Engineer: The target is a YkgJ family cysteine cluster protein from Thermodesulfobacteriota: MKISMSNGSIEYFTKLKGLYESFFREKLKEDKFIGEKLSKLLKAINNSKRVFTETGSFDFCAKCAKSGEKCCQAGLEWKLHKEEFFINLLLAEKIGISIEFNLERPEDCLFLGEKGCSLIFTPLFCRNFFCDKLSKFLGHERLVKIQQTMEDEAIFGFELSNYINRKYLIPYFNLMR

The starting minibinder is: MEFSRFIKLIEDFVQELKDSGDPRDIRIGETLEKKLNEAKAAPHKNIFAFDQILADFREMFKGNN

Predicted starting complex, target first:
């Protein structure tokens, strides 16, 4: 469904970015717990990316995508919750980049860029997706190593997401009802 | 077991919800506990079960609908 995959999600995330910039950004940047956990999360994300590189996982999936198979299809952007998008915006500012939207390929995920996913902090569903082909390529030992390395990212991501949701988002949306 | 520290984190959060005194939080905690125990009973599938637990958890706290 070409119309449903990009117009609704582009509008949704553009509005969510506006809400972040106008209301949440300064509040979240001033929060000491968020600052400390964000630093730990970034380190854990970088460790996860290193192990995906070292095990050949990124290269394997890149070759698979060139053969015509795509895992990052339209609709997957909806796995990203509001607080996770805010975490991405905070991380992007911390490292001096911007989160780019895919505006040109309606069959692909909103966050799929030319060099892969543009998100810094991805949903655990996407980060933890090991199709049968990749799993066979990696074997048991490398898959366990990746999962062990990802555990810190999962822990810090959950703690930060839960904190932002309970302290900032739930109260805000309850007041807007 | 893989993700043992993450499992402990979820267990601690479940206990926090059950101890909150808020009937909604208690019900959410009891539901998450059941799903966590089901995931732990199938250890070779635990990584995919945690994706389902997280999806269920976020759905319970979603502000839409």
């Amino acid at each position: 469904m070409k119309i449903s995959m990009s117009n609704g999600s582009i509008e949704y995330f553009t509005k969510l970015k506006g809400l972040y910039e106008s209301f949440f950004r300064e509040k979240l940047k001033e929060d000491k717990f968020i600052g400390e956990k964000l630093s730990k999360l970034l380190k854990a994300i970088n460790n996860s990316k290193r192990v995906f590189t070292e095990t050949g996982s990124f290269d394997f999936c890149a070759k698979c995508a060139k053969s015509g198979e795509k895992c990052c299809q339209a609709g997957l952007e909806w796995k990203l919750h509001k607080e996770e998008f805010f975490i991405n915006l905070l991380l992007a500012e911390k490292i001096g980049i911007s989160i780019e939207f895919n505006l040109e390929r309606p069959e692909d995920c909103l966050f799929l860029g030319e060099k892969g996913c543009s998100l810094i902090f991805t949903p655990l569903f996407c980060r933890n997706f090991f199709c049968d082909k990749l799993s066979k390529f990696l074997g048991h030992e490398r898959l366990v190593k990746i999962q062990q390395t990802m555990e810190d990212e999962a822990i810090f991501g959950f703690e930060l997401s839960n904190y932002i949701n309970r302290k900032y988002l739930i109260p805000y949306f309850n007041l807007m009802r | 077991m893989e993700f043992s520290r993450f499992i402990k984190l979820i267990e601690d959060f479940v206990q926090e919800l059950k101890d909150s005194g808020d009937p909604r939080d208690i019900r959410i905690g009891e539901t998450l506990e059941k799903k966590l125990n089901e995931a732990k009973a199938a250890p070779h599938k635990n990584i995919f079960a945690f994706d389902q637990i997280l999806a269920d958890f976020r759905e319970m706290f979603k502000g839409n609908n």

Analyst: All structures and outcomes here are computed predictions, not measurements.

Engineer: Does swapping in E16W and L54K compromise the starting binder?

Analyst: Yes, predicted binding is worse, so the start remains the incumbent. Helix 1 trades an acid for a bulky aromatic, and helix 3 trades a hydrophobic side chain for a charge. Neither design has a reliable pose, so contacts cannot explain the loss.

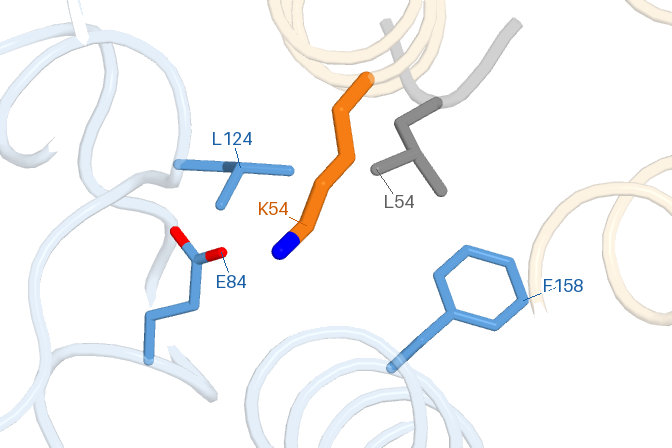
L54K near target Glu84, Leu124 and Phe158, with the old side chain gray, the new one orange and target residues blue. Each close-up shows one of several predicted models, with close polar atoms joined by dashes; a bond that most other predictions lack is treated as absent in the text.

Engineer: What is the expected outcome of S4R with R5V?

Analyst: Likely impaired relative to the incumbent. The pair shifts an arginine one place along helix 1 and adds valine, which generally suits helices poorly. With the binder's placement uncertain, the cause stays open.

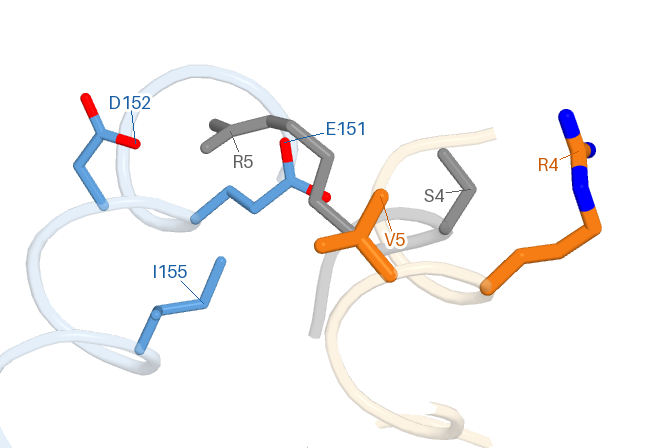
S4R and R5V, with target Glu151, Asp152 and Ile155.

Engineer: Is F6E a favourable swap?

Analyst: No, it is predicted to be unfavourable. An aromatic ring on helix 1 becomes a carboxylate. Losing hydrophobic surface may matter, though there is no dependable pose to check that against.

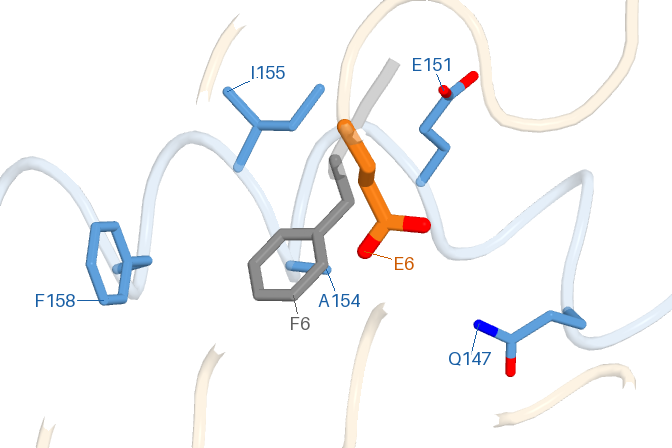
F6E, with target Glu151, Ala154, Ile155 and Phe158.

Engineer: Does R58K compromise binding?

Analyst: No, it roughly matches the incumbent in the predictions and is not kept. This helix 3 position stays positive, and the binder still has no clear placement.

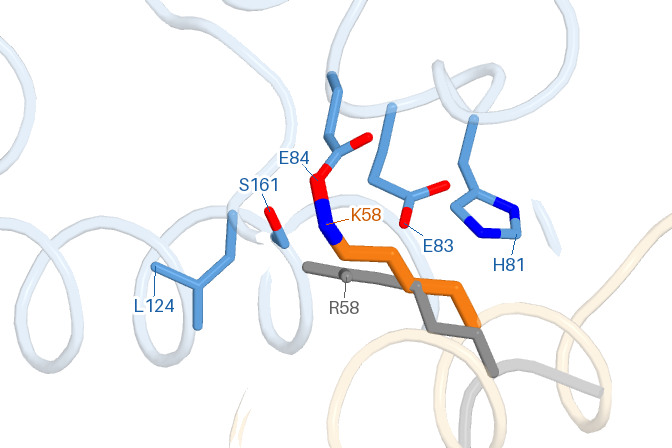
R58K, with target His81, Glu83 and Glu84.

Engineer: What is expected when L54A joins R58K?

Analyst: Likely comparable binding, so the start stays. Trimming the binder's Leu54 removes hydrophobic bulk at no evident cost, but with both poses unresolved, that says little about its role.

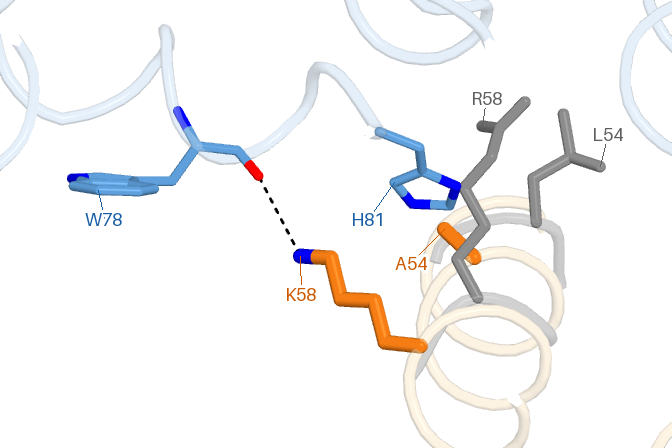
L54A and R58K, with target Trp78 and His81 and the old binder laid onto the new pose.

Engineer: Would A55R be favourable?

Analyst: Yes, the predicted gain is large, and this becomes the incumbent. A well-defined pose appears. From helix 3, the binder's Arg55 forms a salt bridge with target Glu84, hydrogen bonds to His81 and the Lys79 backbone, and lies against Pro123 and Phe125. Alanine has neither the reach nor the polar groups for this, so arginine plausibly anchors the helix.

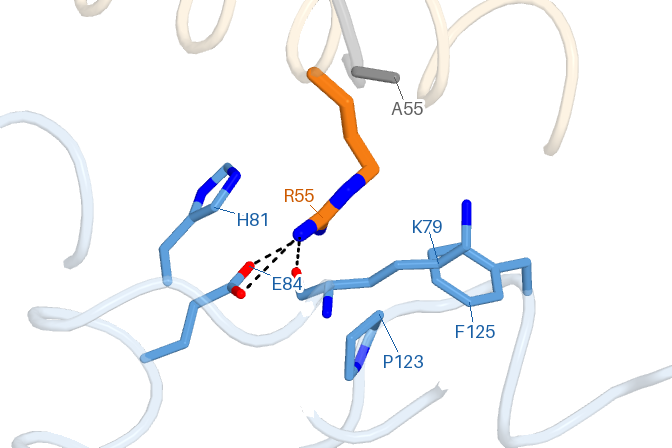
A55R, with target Lys79, His81, Glu84, Pro123 and Phe125.

Engineer: With Arg55 in the binder, does R58K compromise binding?

Analyst: Yes, modelled binding is worse, and the swap is dropped. The binder's Arg58 rests against target His81 and pairs with Glu83. Lysine keeps both contacts and adds a hydrogen bond to His81, a salt bridge with Glu84 and packing against Phe158. Binder Glu59 and Lys62 also gain polar contacts, but Arg55 leaves target Phe125. That loss might count, though the contacts do not clearly explain the result.

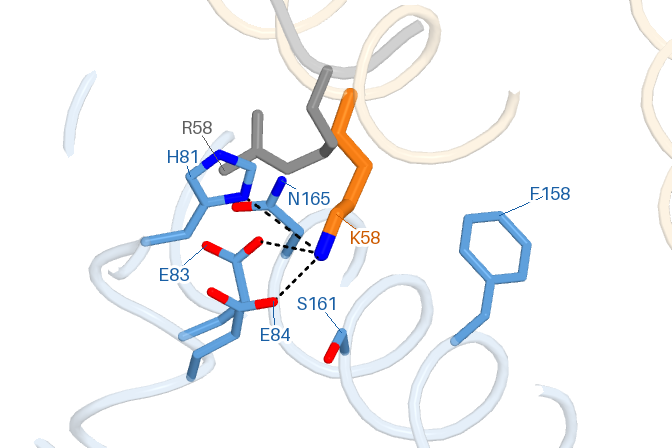
R58K, with target His81, Glu83, Glu84 and Phe158.

Engineer: Give the expected outcome of R58K together with F61Y.

Analyst: Likely comparable to the incumbent, so neither is kept. The binder's Lys58 meets target His81 and Glu83 as arginine does, while its Tyr61, also on helix 3, only grazes target Ile170, where phenylalanine packs. Given the previous step, tyrosine seems to offset the lysine's cost, for reasons the contacts leave unclear.

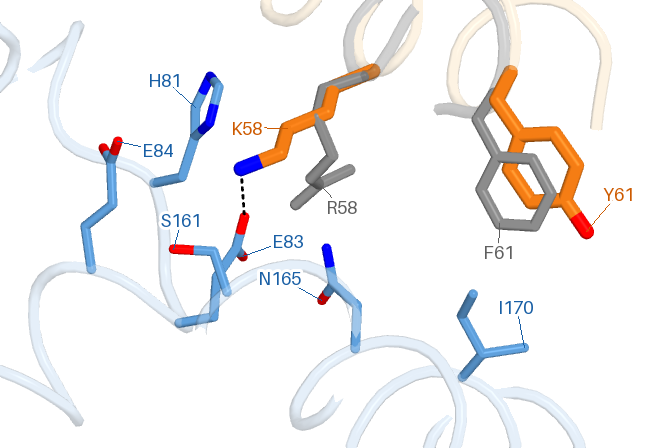
R58K and F61Y, with target His81, Glu83 and Ile170.

Engineer: Is F6L with K62Y a favourable change?

Analyst: Yes, it is predicted to be favourable, and both carry forward. The binder's Leu6 keeps the phenylalanine's packing against target Glu151, Ala154 and Ile155, and its backbone hydrogen bond to Glu151. On helix 3, Lys62 hardly reaches target His81, whereas Tyr62 hydrogen bonds to target Asn162 and Arg166 and lies against them, Asn165 and Ile170.

Binder Phe57 and Arg58 also settle onto target Phe158, and Arg58 gains a salt bridge with target Glu84, although binder Arg5 and Leu9 give up some contacts. The tyrosine's ring and hydroxyl plausibly suit this partly polar patch, but neither swap is tested alone.

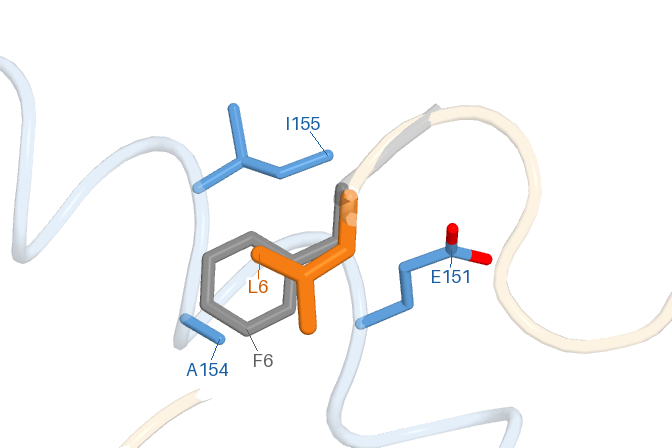
F6L, with target Glu151, Ala154 and Ile155.

Engineer: Do R5Y and I47T compromise binding?

Analyst: Yes, predicted binding falls sharply. Replacing the binder's Arg5 removes a salt bridge with target Asp152 and packing against Ile155, leaving tyrosine against Glu151. On helix 3, Ile47 nestles among target Leu124, Gln147, Met150 and Glu151. The smaller, polar threonine adds a hydrogen bond to the Gln147 backbone but packs only against Met150. Binder Phe3, His44 and Phe48 lose contacts too. Lost charge pairing and lost packing could both contribute.

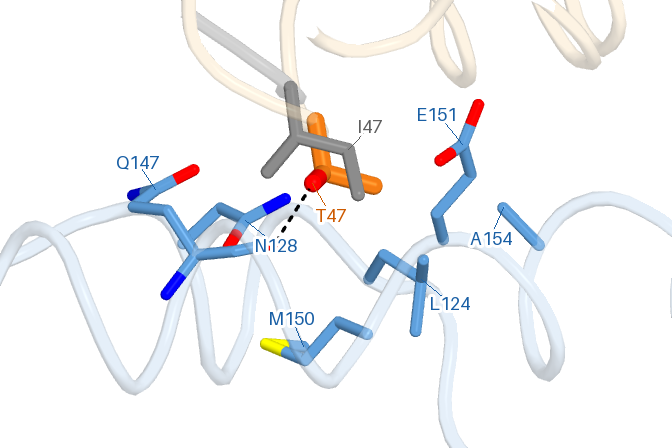
I47T, with target Leu124, Gln147, Met150 and Glu151.

Engineer: What is the expected effect of E59D?

Analyst: Likely comparable binding, and the incumbent stays. The shorter acid on helix 3 still hydrogen bonds to target His81 but no longer packs against it. Binder Arg55 loses its hydrogen bond to that histidine, and binder Arg58 its salt bridge with target Glu83, which suggests these contacts are dispensable here.

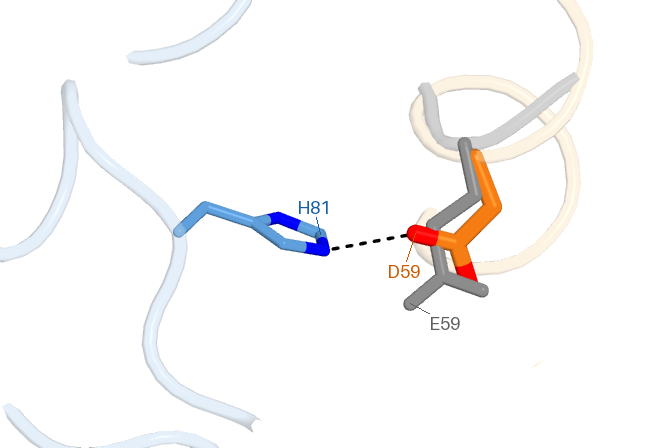
E59D, with target His81.

Engineer: Are F48W and R55K favourable together?

Analyst: No, they are predicted to be strongly unfavourable. On helix 3, the binder's Phe48 fits among target Leu124, Phe125, Phe130, Gln147 and Met150, while the larger tryptophan meets only Phe125 and Asn128. Binder Lys55 keeps the hydrogen bonds to target Lys79 and His81 but loses the Glu84 salt bridge and the packing against Pro123 and Phe125. Both swaps preserve chemical class, so shape seems to matter, though the blame cannot be divided.

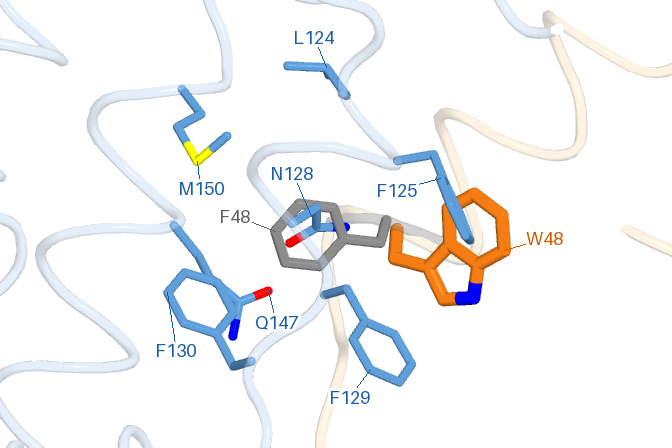
F48W, with target Leu124, Phe125, Asn128, Phe130 and Met150.

Engineer: Does F13L with R58K compromise binding?

Analyst: No, it is a predicted improvement, and both enter the incumbent. On helix 1, Leu13 touches target Phe158 as phenylalanine does. Binder Lys58 retains arginine's contacts with target His81, Glu83, Glu84, Phe158 and Ser161 and adds a hydrogen bond to His81, while binder Arg55 loses its own. Such small shifts do not readily explain the gain. R58K alone is neutral or harmful in earlier steps, so the benefit may come from Leu13 or from the changed surroundings.

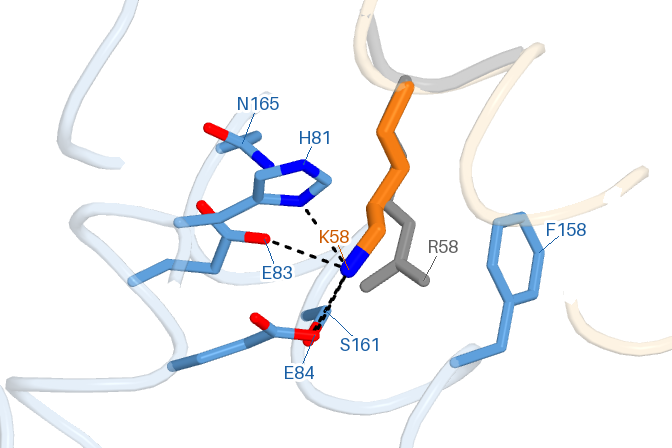
R58K, with target His81, Glu83, Glu84, Phe158 and Ser161.

Engineer: What outcome is expected for F3K?

Analyst: Likely impaired relative to the incumbent. The binder's Phe3, in a loop, lies against target Gln147, Gln148 and Glu151, whereas lysine finds no lasting partner. Binder Ser4 gains a hydrogen bond to target Glu151, and binder Phe48 reaches target Asn128, but these apparently do not replace the ring's packing.

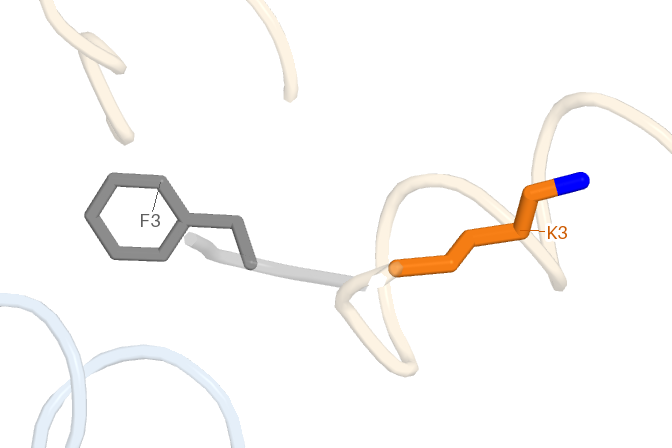
F3K, with the old binder laid onto the new pose and no target residue near enough to draw.

Engineer: Is I47Y with R55D favourable?

Analyst: No, computed binding is far worse. The binder's Tyr47 keeps packing against target Gln147 and Met150 and reaches Ala154, but loses Leu124, Glu151 and the backbone hydrogen bond to Gln147. Binder Asp55 hydrogen bonds to target His81, yet gives up arginine's other contacts and puts a negative charge beside Glu84. Binder Lys58 and Glu59 lose their hydrogen bonds to that histidine, although binder Glu16 gains a salt bridge with target Arg166. Repulsion is a plausible cause, but the tyrosine may share responsibility.

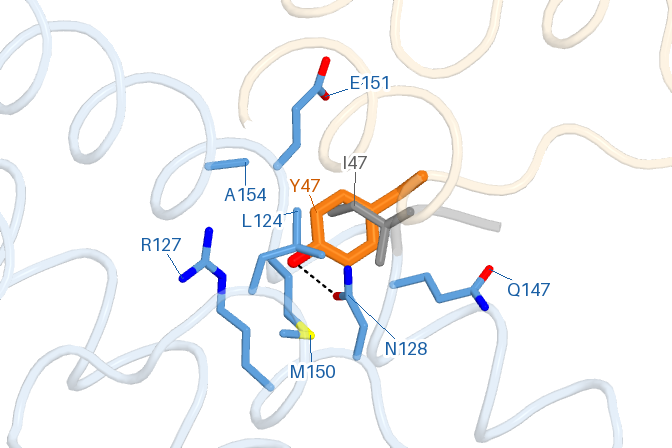
I47Y, with target Leu124, Gln147, Met150, Glu151 and Ala154.

Engineer: Which design ranks best overall?

Analyst: The one carrying F6L, F13L, A55R, R58K and K62Y. It has a confidently modelled interface and far better predicted binding than the start: MEFSRLIKLIEDLVQELKDSGDPRDIRIGETLEKKLNEAKAAPHKNIFAFDQILRDFKEMFYGNN

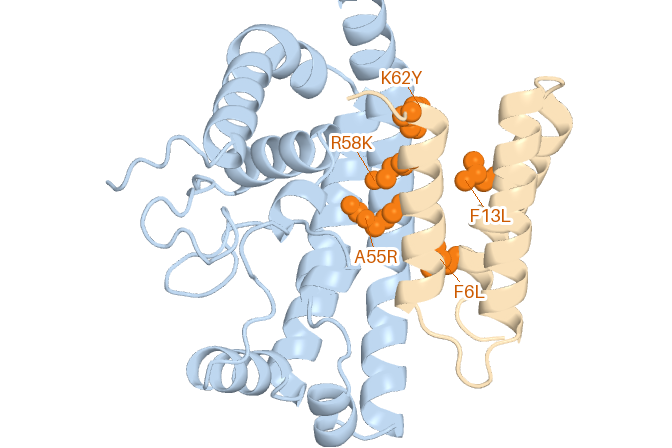
The final complex, with the target pale blue, the binder pale orange and side chains that differ from the start as orange spheres.

Engineer: What does this target want from a binder?

Analyst: The predictions most clearly favour arginine at binder position 55, pairing with target Glu84 while reaching Lys79, Pro123 and Phe125. Nearby, they favour a positive residue at 58 for target Glu83 and Glu84, with the choice of lysine or arginine depending on context. Either acid serves at 59.

They also favour phenylalanine at binder position 3. On evidence from paired swaps, they favour Ile47 and Phe48 against the target's Leu124, Phe125 and Met150 patch, Tyr62 against target Asn162 and Arg166, and Arg5 opposite target Asp152. Binder leucines 6, 9, 13 and 54 and Phe57 cover the hydrophobic surface around target Ile155 and Phe158.

They disfavour lysine at binder position 3 and glutamate at 6. The largest predicted losses come from pairs that replace the binder's Ile47, Phe48 or Arg55, so even similar side chains are best avoided there, as is an acid facing target Glu84.